# Designing a minibinder for a Streptomyces STAS domain-containing protein

The target is a STAS domain-containing protein from Streptomyces.

Target sequence: MTERPESSVSTRHDTAADLSVTHRGPVPVVAAAGSLDADNVDELQTALADACASGAAADPSAPFGPRVRTVLDLSGLHFADSSVLHVLLESQRQHRATGKQLVVCGPFRPVVHRLFDVTGTAEFFDLSEDLETALSAAR

Starting binder sequence: SEEAREEIREIRRRLEEVDERFRREIRELRESGEPSEERLRRIMEEFDDAILEIYRGIIRFYFEEGGDEEEFRELLRALNRFRRRYVREVRRIR

The two are predicted to dock like this:
């Protein structure tokens, strides 16, 4: 599984969101740009589920090393509603259930910050200020 | 626990209140003929804000009150079905 579609992953869509899946080394990076709402959020849910399922199994010979992670880059979103929060909560559970980590990175526009602020969920996600920080080895 | 059961009852009560409120708003939208895109957007924003407040309660139930994980998942699924129903109703007005 060494080849992946990278450019034009979400092309020809009439949706308001552009999704892409790339890899930085072994780390899948799901990036969402534009607008996400109930009309198109299922595509994000599927991309995150696929990234979680395709990630390498935890290495039992290095149980204290960095967890296998997926990075979700929301820096390109300029609209998001509660359906995005639902997907984030479900994806976080899925990753944790398999010993993996979901890292969600910004910089976040105010509309995305609102999802975390209103619900009090910022401390329940692994949030990072930007993609490069999210890709750094976790402590 | 008794605190977790109380939170579930409050979540259900809030869902009923949101349901009554937004059924009324949907009815008013239908009666207005061709509502503006701005009015539709505003009502969806108000609905979304109400849904987020219910998410806050579900989060408290599970993470702060020691609620059961299976119930947590069921509440999330129920809220998502509720939200999707109202989105479909607004789309039909268009």
């Amino acid at each position: 599984m060494t080849e992946r579609p990278e450019s034009s992953v979400s092309t020809r869509h009439d949706t308001a969101a552009d999704l892409s899946v790339t890899h930085r080394g072994p780390v899948p990076v799901v990036a969402a740009a534009g607008s996400l709402d109930a009309d198109n959020v299922d595509e994000l849910q599927t991309a995150l589920a696929d990234a979680c399922a395709s990630g390498a199994a935890a290495d039992p010979s290095a149980p204290f090393g960095p967890r296998v992670r997926t990075v979700l880059d929301l820096s390109g979103l300029h609209f998001a509603d509660s359906s995005v929060l639902h997907v984030l909560l479900e994806s976080q559970r899925q990753h944790r259930a398999t010993g993996k980590q979901l890292v969600v990175c910004g910089p976040f526009r105010p509309v995305v910050h609102r999802l975390f602020d209103v619900t009090g969920t910022a401390e329940f996600f692994d949030l990072s200020e930007d993609l490069e920080t999210a890709l750094s080895a976790a402590r | 626990s008794e605190e977790a059961r109380e939170e579930i009852r409050e979540i259900r009560r809030r869902l009923e209140e949101v349901d009554e409120r937004f059924r009324r708003e949907i009815r008013e939208l239908r009666e207005s003929g061709e509502p503006s895109e701005e009015r539709l957007r505003r009502i969806m924003e108000e609905f979304d804000d109400a849904i987020l407040e219910i998410y806050r309660g579900i989060i408290r139930f599970y993470f702060e009150e020691g609620g059961d994980e299976e119930e947590f998942r069921e509440l999330l699924r129920a809220l998502n079905r509720f939200r999707r129903r109202y989105v479909r109703e607004v789309r039909r007005i268009r």

All structures and changes in binding described here are computed predictions, not measurements.

## The binder's second and third helices

What happens when the starting binder receives Y55L + R73E + R91K? Predicted binding is much weaker, and no reliable complex emerges. In the starting design, Tyr55 on the binder's second helix lies against the target's Ser82, Leu85, His86 and Leu89 and hydrogen bonds to His86. Leucine has neither its ring nor its hydroxyl. The other changes alter binder side chains beside target Arg93 and Asp39, so the cause is not isolated.

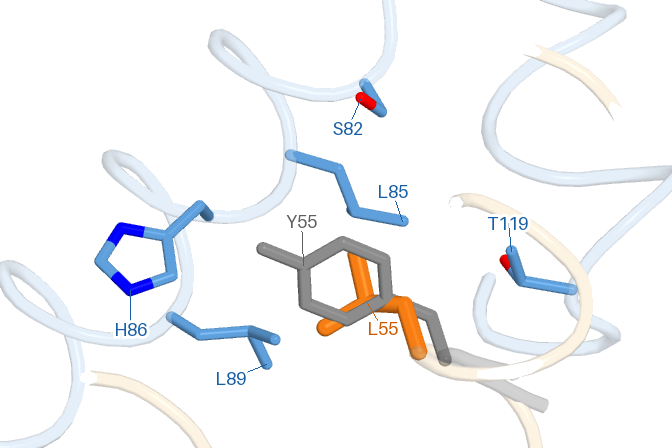
Y55L, with the old side chain gray, the new one orange, and target residues including Ser82, Leu85 and His86 blue. Dashes in these pictures mark polar contacts in a single prediction; only those that persist from model to model count as bonds in the text.

How does D48N + L76F + R83F fare? It is predicted to diminish binding relative to the start. The binder's Asn48 keeps the hydrogen bonds that aspartate makes to target Ser82 but, being neutral, loses the salt bridge to target Arg114. Binder Phe76 gains contact with the target's His86, Leu89 and Glu90, while binder Phe83 touches target Ser83 as arginine does. The lost charge pair may outweigh the added packing.

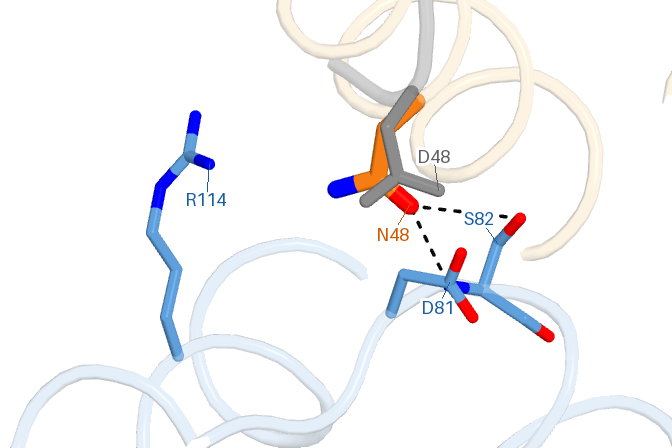
D48N beside target Asp81, Ser82 and Arg114.

What about D48N + R73F + N80H? Predicted binding is far weaker than at the start, with no dependable placement of the binder. Besides neutralizing binder Asp48, this variant replaces the binder's Arg73, next to target Arg93, and its Asn80, against target His86. Without a trustworthy structure, their effects cannot be separated.

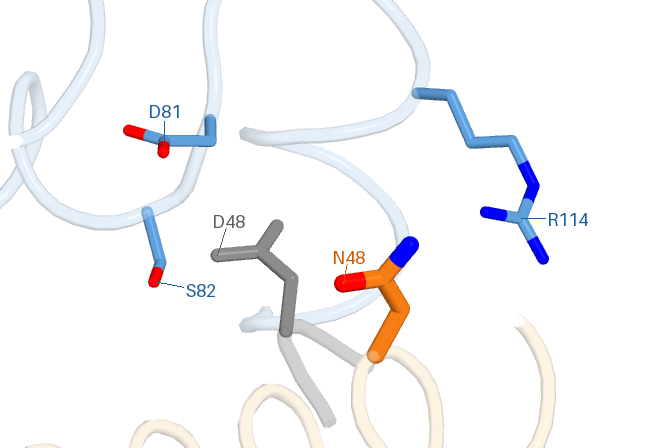
D48N with target Asp81, Ser82 and Arg114.

What does Y55N + E69G + R91D do? It is predicted to diminish binding sharply, leaving the binder's position uncertain. Asparagine is much smaller than the binder's Tyr55, and glycine tends to loosen a helix. Binder Asp91 puts a negative charge where arginine pairs with target Asp39. Any of these could contribute.

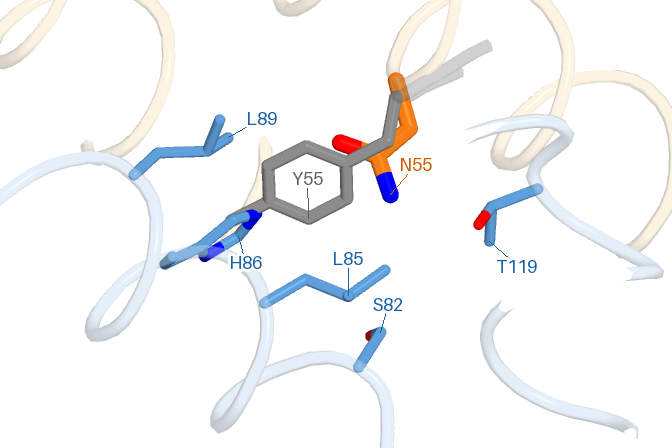
Y55N among target Ser82, Leu85, His86 and Leu89.

How does the design respond to E17R + S36G + D48N? Predicted binding is much weaker, and the model cannot settle on a complex. The binder's Glu17 and Ser36 have no lasting target contact, so suspicion falls on its Asp48, the partner of target Ser82 and Arg114. Effects on the binder's own fold remain possible.

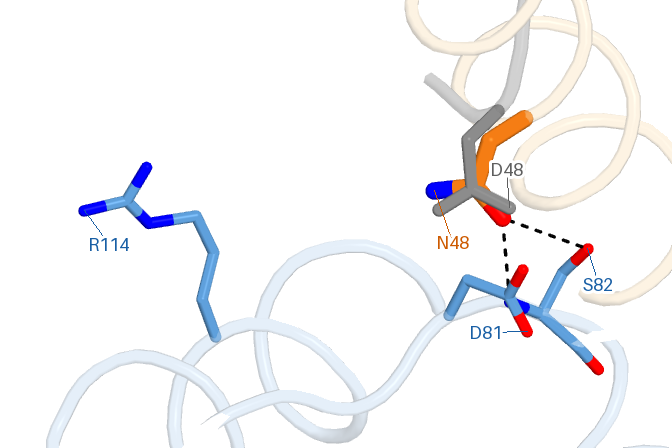
D48N near target Asp81, Ser82 and Arg114.

## Around the target's Ser83 and His86

What comes of R73F + N80Y + R83F? Predicted binding is stronger than at the start. These changes line the binder's third helix with aromatic rings. Its Phe73 removes a positive charge beside target Arg93 and extends contact to target Leu89 and Glu90. Its Tyr80 touches target Ser83 as well as His86, and its Phe83 reaches beyond target Ser83 to Ala38 and Asp81. Binder Arg77 also gains a salt bridge to target Glu90.

Broader packing and less repulsion plausibly outweigh some contact lost along the second helix, although no single change can take the credit. All three carry forward in the best design so far.

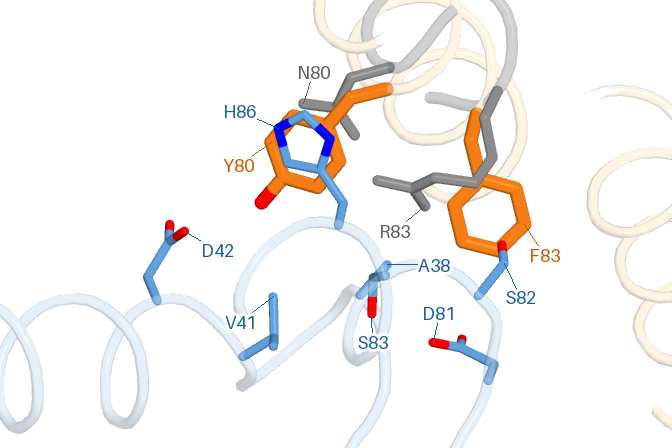
N80Y + R83F with target Ala38, Asp81, Ser83 and His86.

What follows from adding E37P + Y80F + R84M? Predicted binding is about the same, so the best design so far stays. Binder Phe80 covers target Ser83 and His86 as tyrosine does, suggesting that the ring matters more than the hydroxyl. Binder Met84 retains contact with target Ala38 but gives up the salt bridge to target Asp42. The binder's position 37 remains outside the interface.

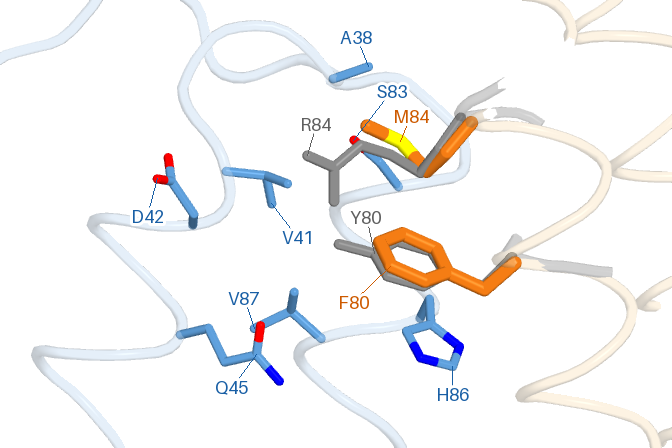
Y80F + R84M near target Ala38, Asp42, Ser83 and His86.

How does S36G + F63V + Y80H compare with the best design so far? It is predicted to diminish binding greatly. The binder's His80 hydrogen bonds to target His86 but no longer touches target Ser83. Its Val63 still meets target Phe124, and its Gly36 makes no lasting contact. The smaller, more polar ring at 80 may cover the surface less well, though the other changes could share the cost.

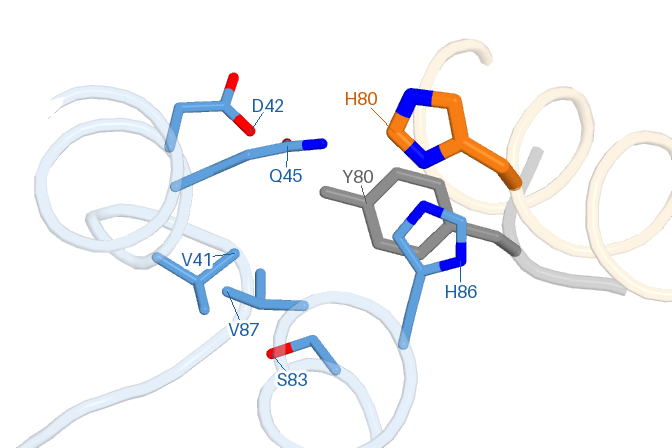
Y80H beside target Ser83 and His86.

What is the effect of Y80N + R91N + R94H? Predicted binding is far weaker. Returning binder position 80 to asparagine keeps contact with target His86 but loses target Ser83. Binder Asn91 offers target Asp39 a hydrogen bond in place of a salt bridge, while binder His94 stays clear of the target. Elsewhere, the binder's Tyr55 loses its hydrogen bond to target His86, and its Arg77 separates from target Glu90. The damage appears widely spread.

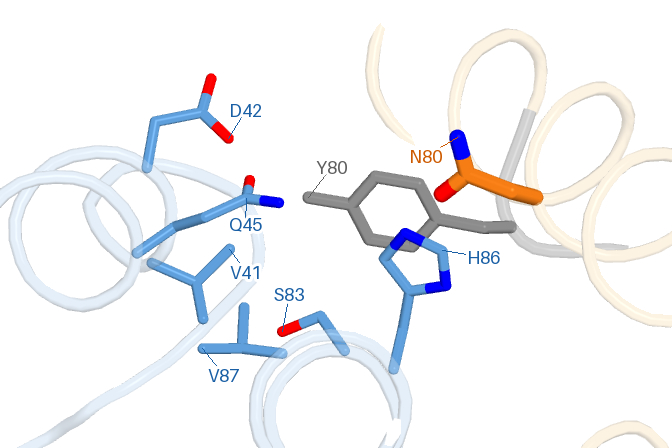
Y80N with target Ser83 and His86.

Where does D49E + Y80P + R84M lead? It is predicted to diminish binding substantially. Although still negative, binder Glu49 loses aspartate's salt bridge to target Arg114, and binder Met84 has no lasting target contact here. The binder's Pro80 touches target His86 but not Ser83. Proline lacks a backbone amide hydrogen and may distort the third helix, which could explain why its neighbors also lose contact.

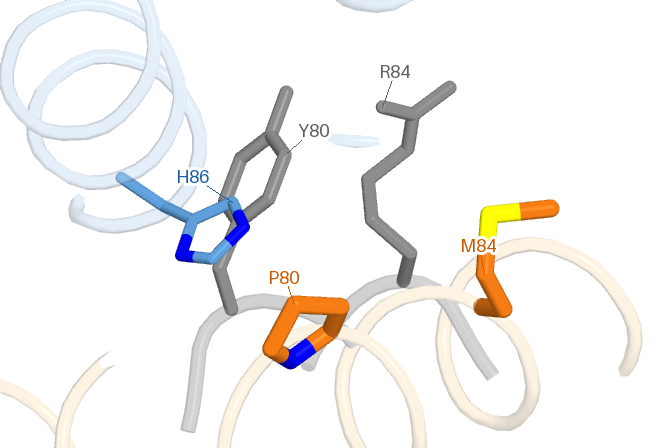
Y80P + R84M near target His86, with the old binder overlaid on the new pose.

## From the target's His86 toward Phe124

What happens with Y55P + R77D + R94L? Predicted binding is much weaker, with no credible bound arrangement. Proline removes the binder's Tyr55 ring and interrupts its second helix. Binder Asp77 reverses the charge that pairs with target Glu90. Both are plausible causes, whereas the binder's Arg94 has no regular target contact to lose.

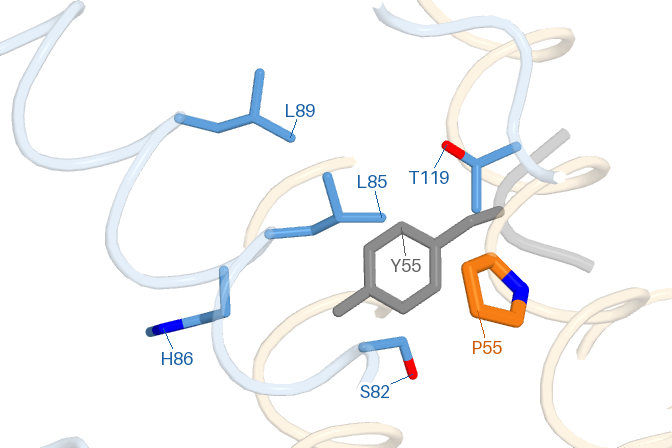
Y55P with target Ser82, Leu85 and His86.

How does I59M + F73Y + R94K turn out? Predicted binding is essentially unchanged, and the changes are not kept. The binder shifts, with its Met59 touching target Gly120 as well as Thr121. Its Tyr73 meets target Phe124 instead of Leu89, Glu90 and Arg93. Binder Lys94 gains a salt bridge to target Asp39, while binder Arg77 loses its bridge to target Glu90. Gains and losses seem to cancel.

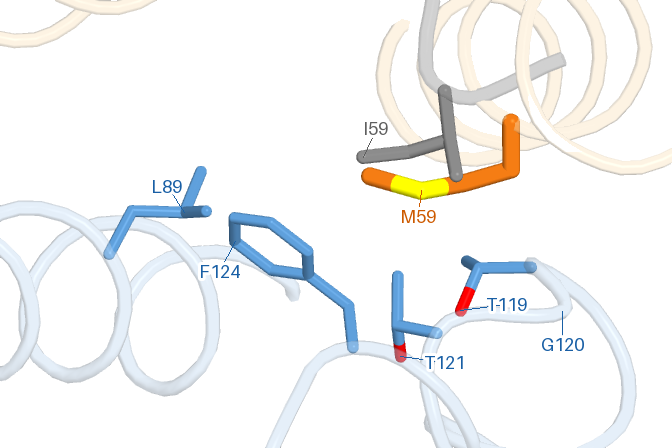
I59M near target Gly120, Thr121 and Phe124.

What does F63L + F73Y + V87A bring? It is predicted to leave binding about level, so the best design so far stands. The binder's Leu63 maintains contact with target Phe124, joined by its Tyr62 and Phe72. Binder Tyr73 keeps only target Arg93, and binder Ala87 merely grazes target Ala38. The hydrogen bond from binder Tyr55 to target His86 also disappears, suggesting that this bond is not indispensable.

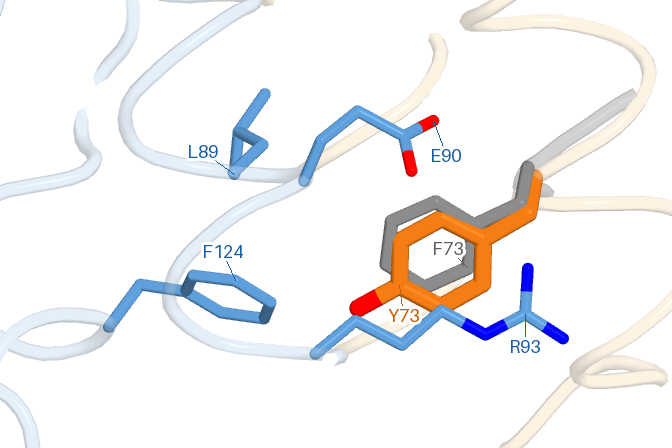
F73Y with target Leu89, Glu90, Arg93 and Phe124.

## The target's Ser82, Leu85 and Arg114

What results from Y55F + R77K + F83Y? Predicted binding is far weaker, and the complex cannot be modelled reliably. Binder position 55 loses the hydroxyl that bonds to target His86, lysine shortens the binder's reach toward target Glu90, and binder position 83 gains a hydroxyl near target Ala38, Asp81 and Ser83. These are conservative changes, and the known contacts do not explain so large a loss.

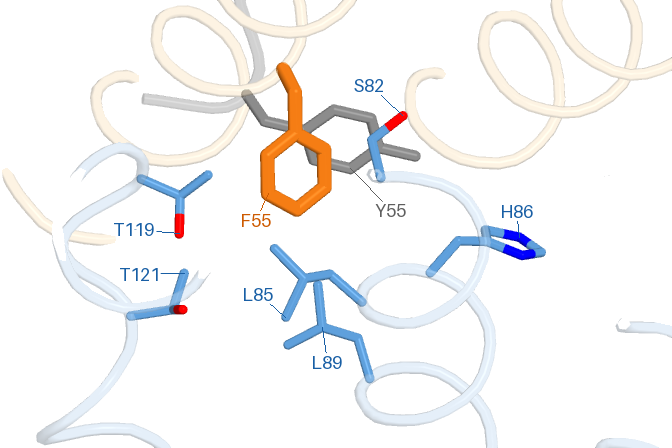
Y55F beside target Ser82, Leu85 and His86.

What about D48F + I59H + F73W? This variant is predicted to diminish binding severely and yields no convincing complex. Phenylalanine cannot make the side-chain hydrogen bonds from binder Asp48 to target Ser82. Histidine makes the binder's contact with target Thr121 more polar, and tryptophan adds bulk near target Leu89 and Arg93. Lost bonding and crowding are both possible.

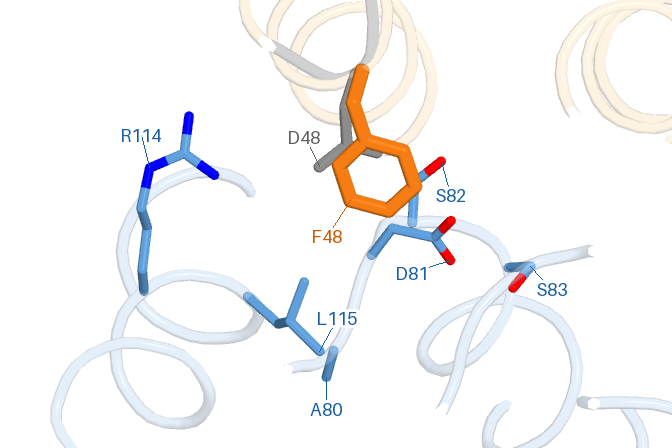
D48F near target Asp81, Ser82 and Arg114, with the variant overlaid on the earlier design's pose.

How does the binder fare with D48N + D49E + V87A? Predicted binding is much weaker, with its placement unresolved. Binder Ala87 has already appeared in a variant with little predicted change, which points toward the binder's Asp48 and Asp49. Removing one charge and lengthening the other side chain may spoil their fit to target Ser82 and Arg114.

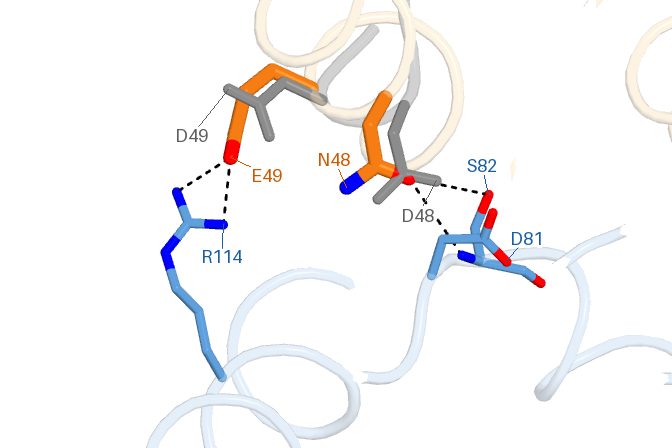
D48N + D49E with target Asp81, Ser82 and Arg114.

## Across the target's His86 to Gly120

What does Y55R + R56I + R84I do? It is predicted to diminish binding steeply, and no pose can be trusted. A flexible, charged arginine replaces the binder's ring against target Ser82 and Leu85. The isoleucines remove the long binder side chains that reach target Val118 and Thr119 from position 56, and target Asp42 from position 84. The individual costs are unknown.

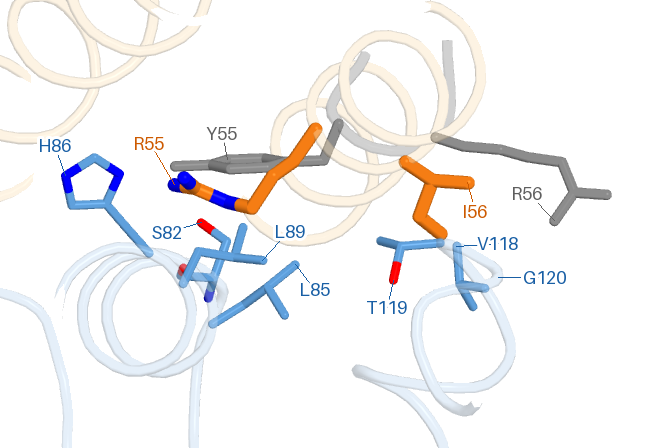
Y55R + R56I near target Leu85, His86, Val118 and Thr119, with the variant overlaid on the earlier design's pose.

What is the outcome of Y55E + L76F + R84K? Predicted binding is far weaker, without a well-defined complex. Binder Glu55 would put a charge against target Leu85, and binder Phe76 adds bulk beside target Leu89. Binder Lys84 preserves the positive charge facing target Asp42. Given the other variants at position 55, losing tyrosine is the leading suspect.

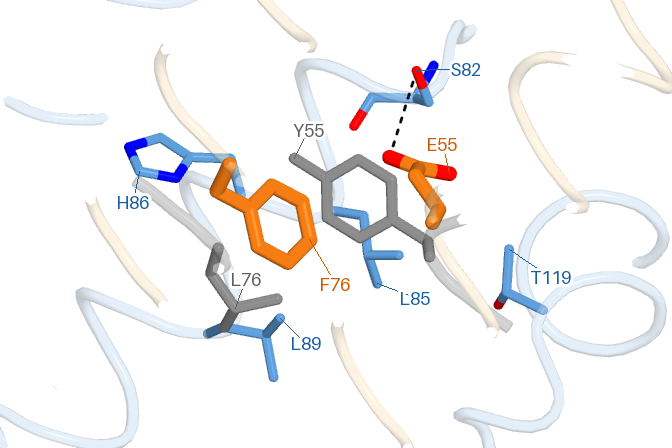
Y55E + L76F with target Leu85, His86 and Leu89.

What comes of F63K + R84K + R92E? It is predicted to boost binding over the best design so far, and all three changes are kept. The binder's Lys63 touches target Phe124, as phenylalanine does, but also hydrogen bonds to the backbone of target Gly120 and forms a salt bridge with target Glu123. Lysine suits this edge, with a hydrocarbon stem for packing and a charged tip. Binder Lys84 retains arginine's contacts with target Ala38 and Asp42, and binder Glu92 makes no lasting contact. F63K is the likeliest source of the gain, though it is not tested alone.

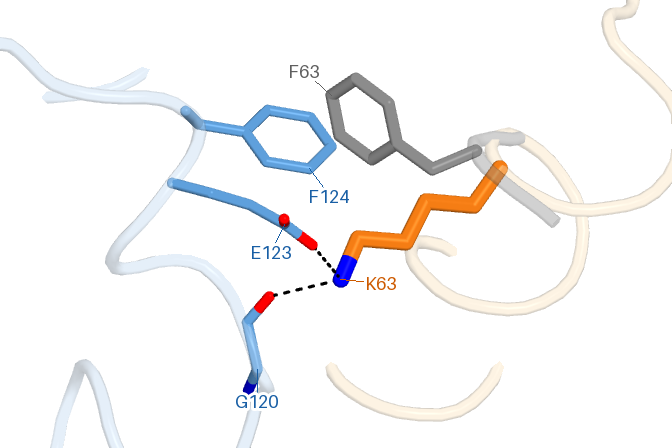
F63K beside target Gly120, Glu123 and Phe124.

## The whole interface

The best design overall carries F63K + R73F + N80Y + R83F + R84K + R92E, and its predicted binding is much stronger than the starting design's.

Final binder sequence: SEEAREEIREIRRRLEEVDERFRREIRELRESGEPSEERLRRIMEEFDDAILEIYRGIIRFYKEEGGDEEEFFELLRALYRFFKRYVREVREIR

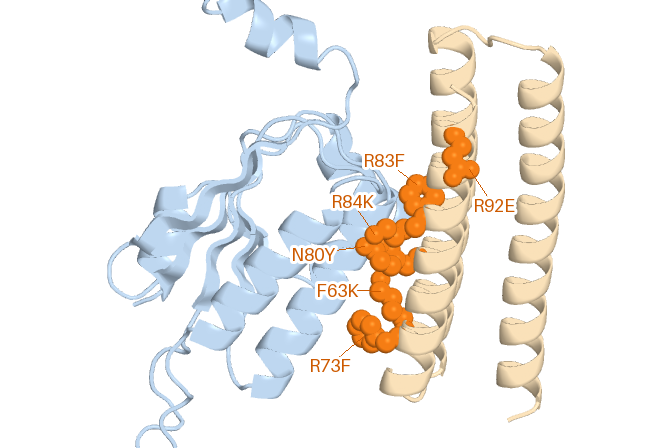
The final complex, with the target pale blue, the binder pale orange and side chains that differ from the start as orange spheres.

What does this target want from a binder? On the binder's second helix, the predictions favor aspartates at 48 and 49 for target Ser82 and Arg114, and tyrosine at 55 against target Ser82, Leu85 and His86. Every variant replacing one of these has weaker predicted binding, though always alongside other changes. Binder Leu52, never varied, covers the target's Leu115, Val118 and Thr119. Nearby, the favored binder residues are hydrophobic at 59, facing target Thr121, and lysine at 63, reaching target Glu123.

On the third helix, the predictions favor aromatic rings at binder positions 73, 80 and 83, spanning the target from Arg93 through His86 and Ser83 to Ala38. Phenylalanine or tyrosine appears acceptable at 73 and 80. Positive binder residues at 77, 84 and 91 complement target Glu90, Asp42 and Asp39 respectively, although the charge at 84 seems dispensable.

The predictions argue against prolines within the contacting stretches of these helices, smaller side chains at binder position 80, and reversed charges opposite the target's acidic residues. Above all, they favor preserving the binder's Asp48 and Tyr55 while extending contact around them.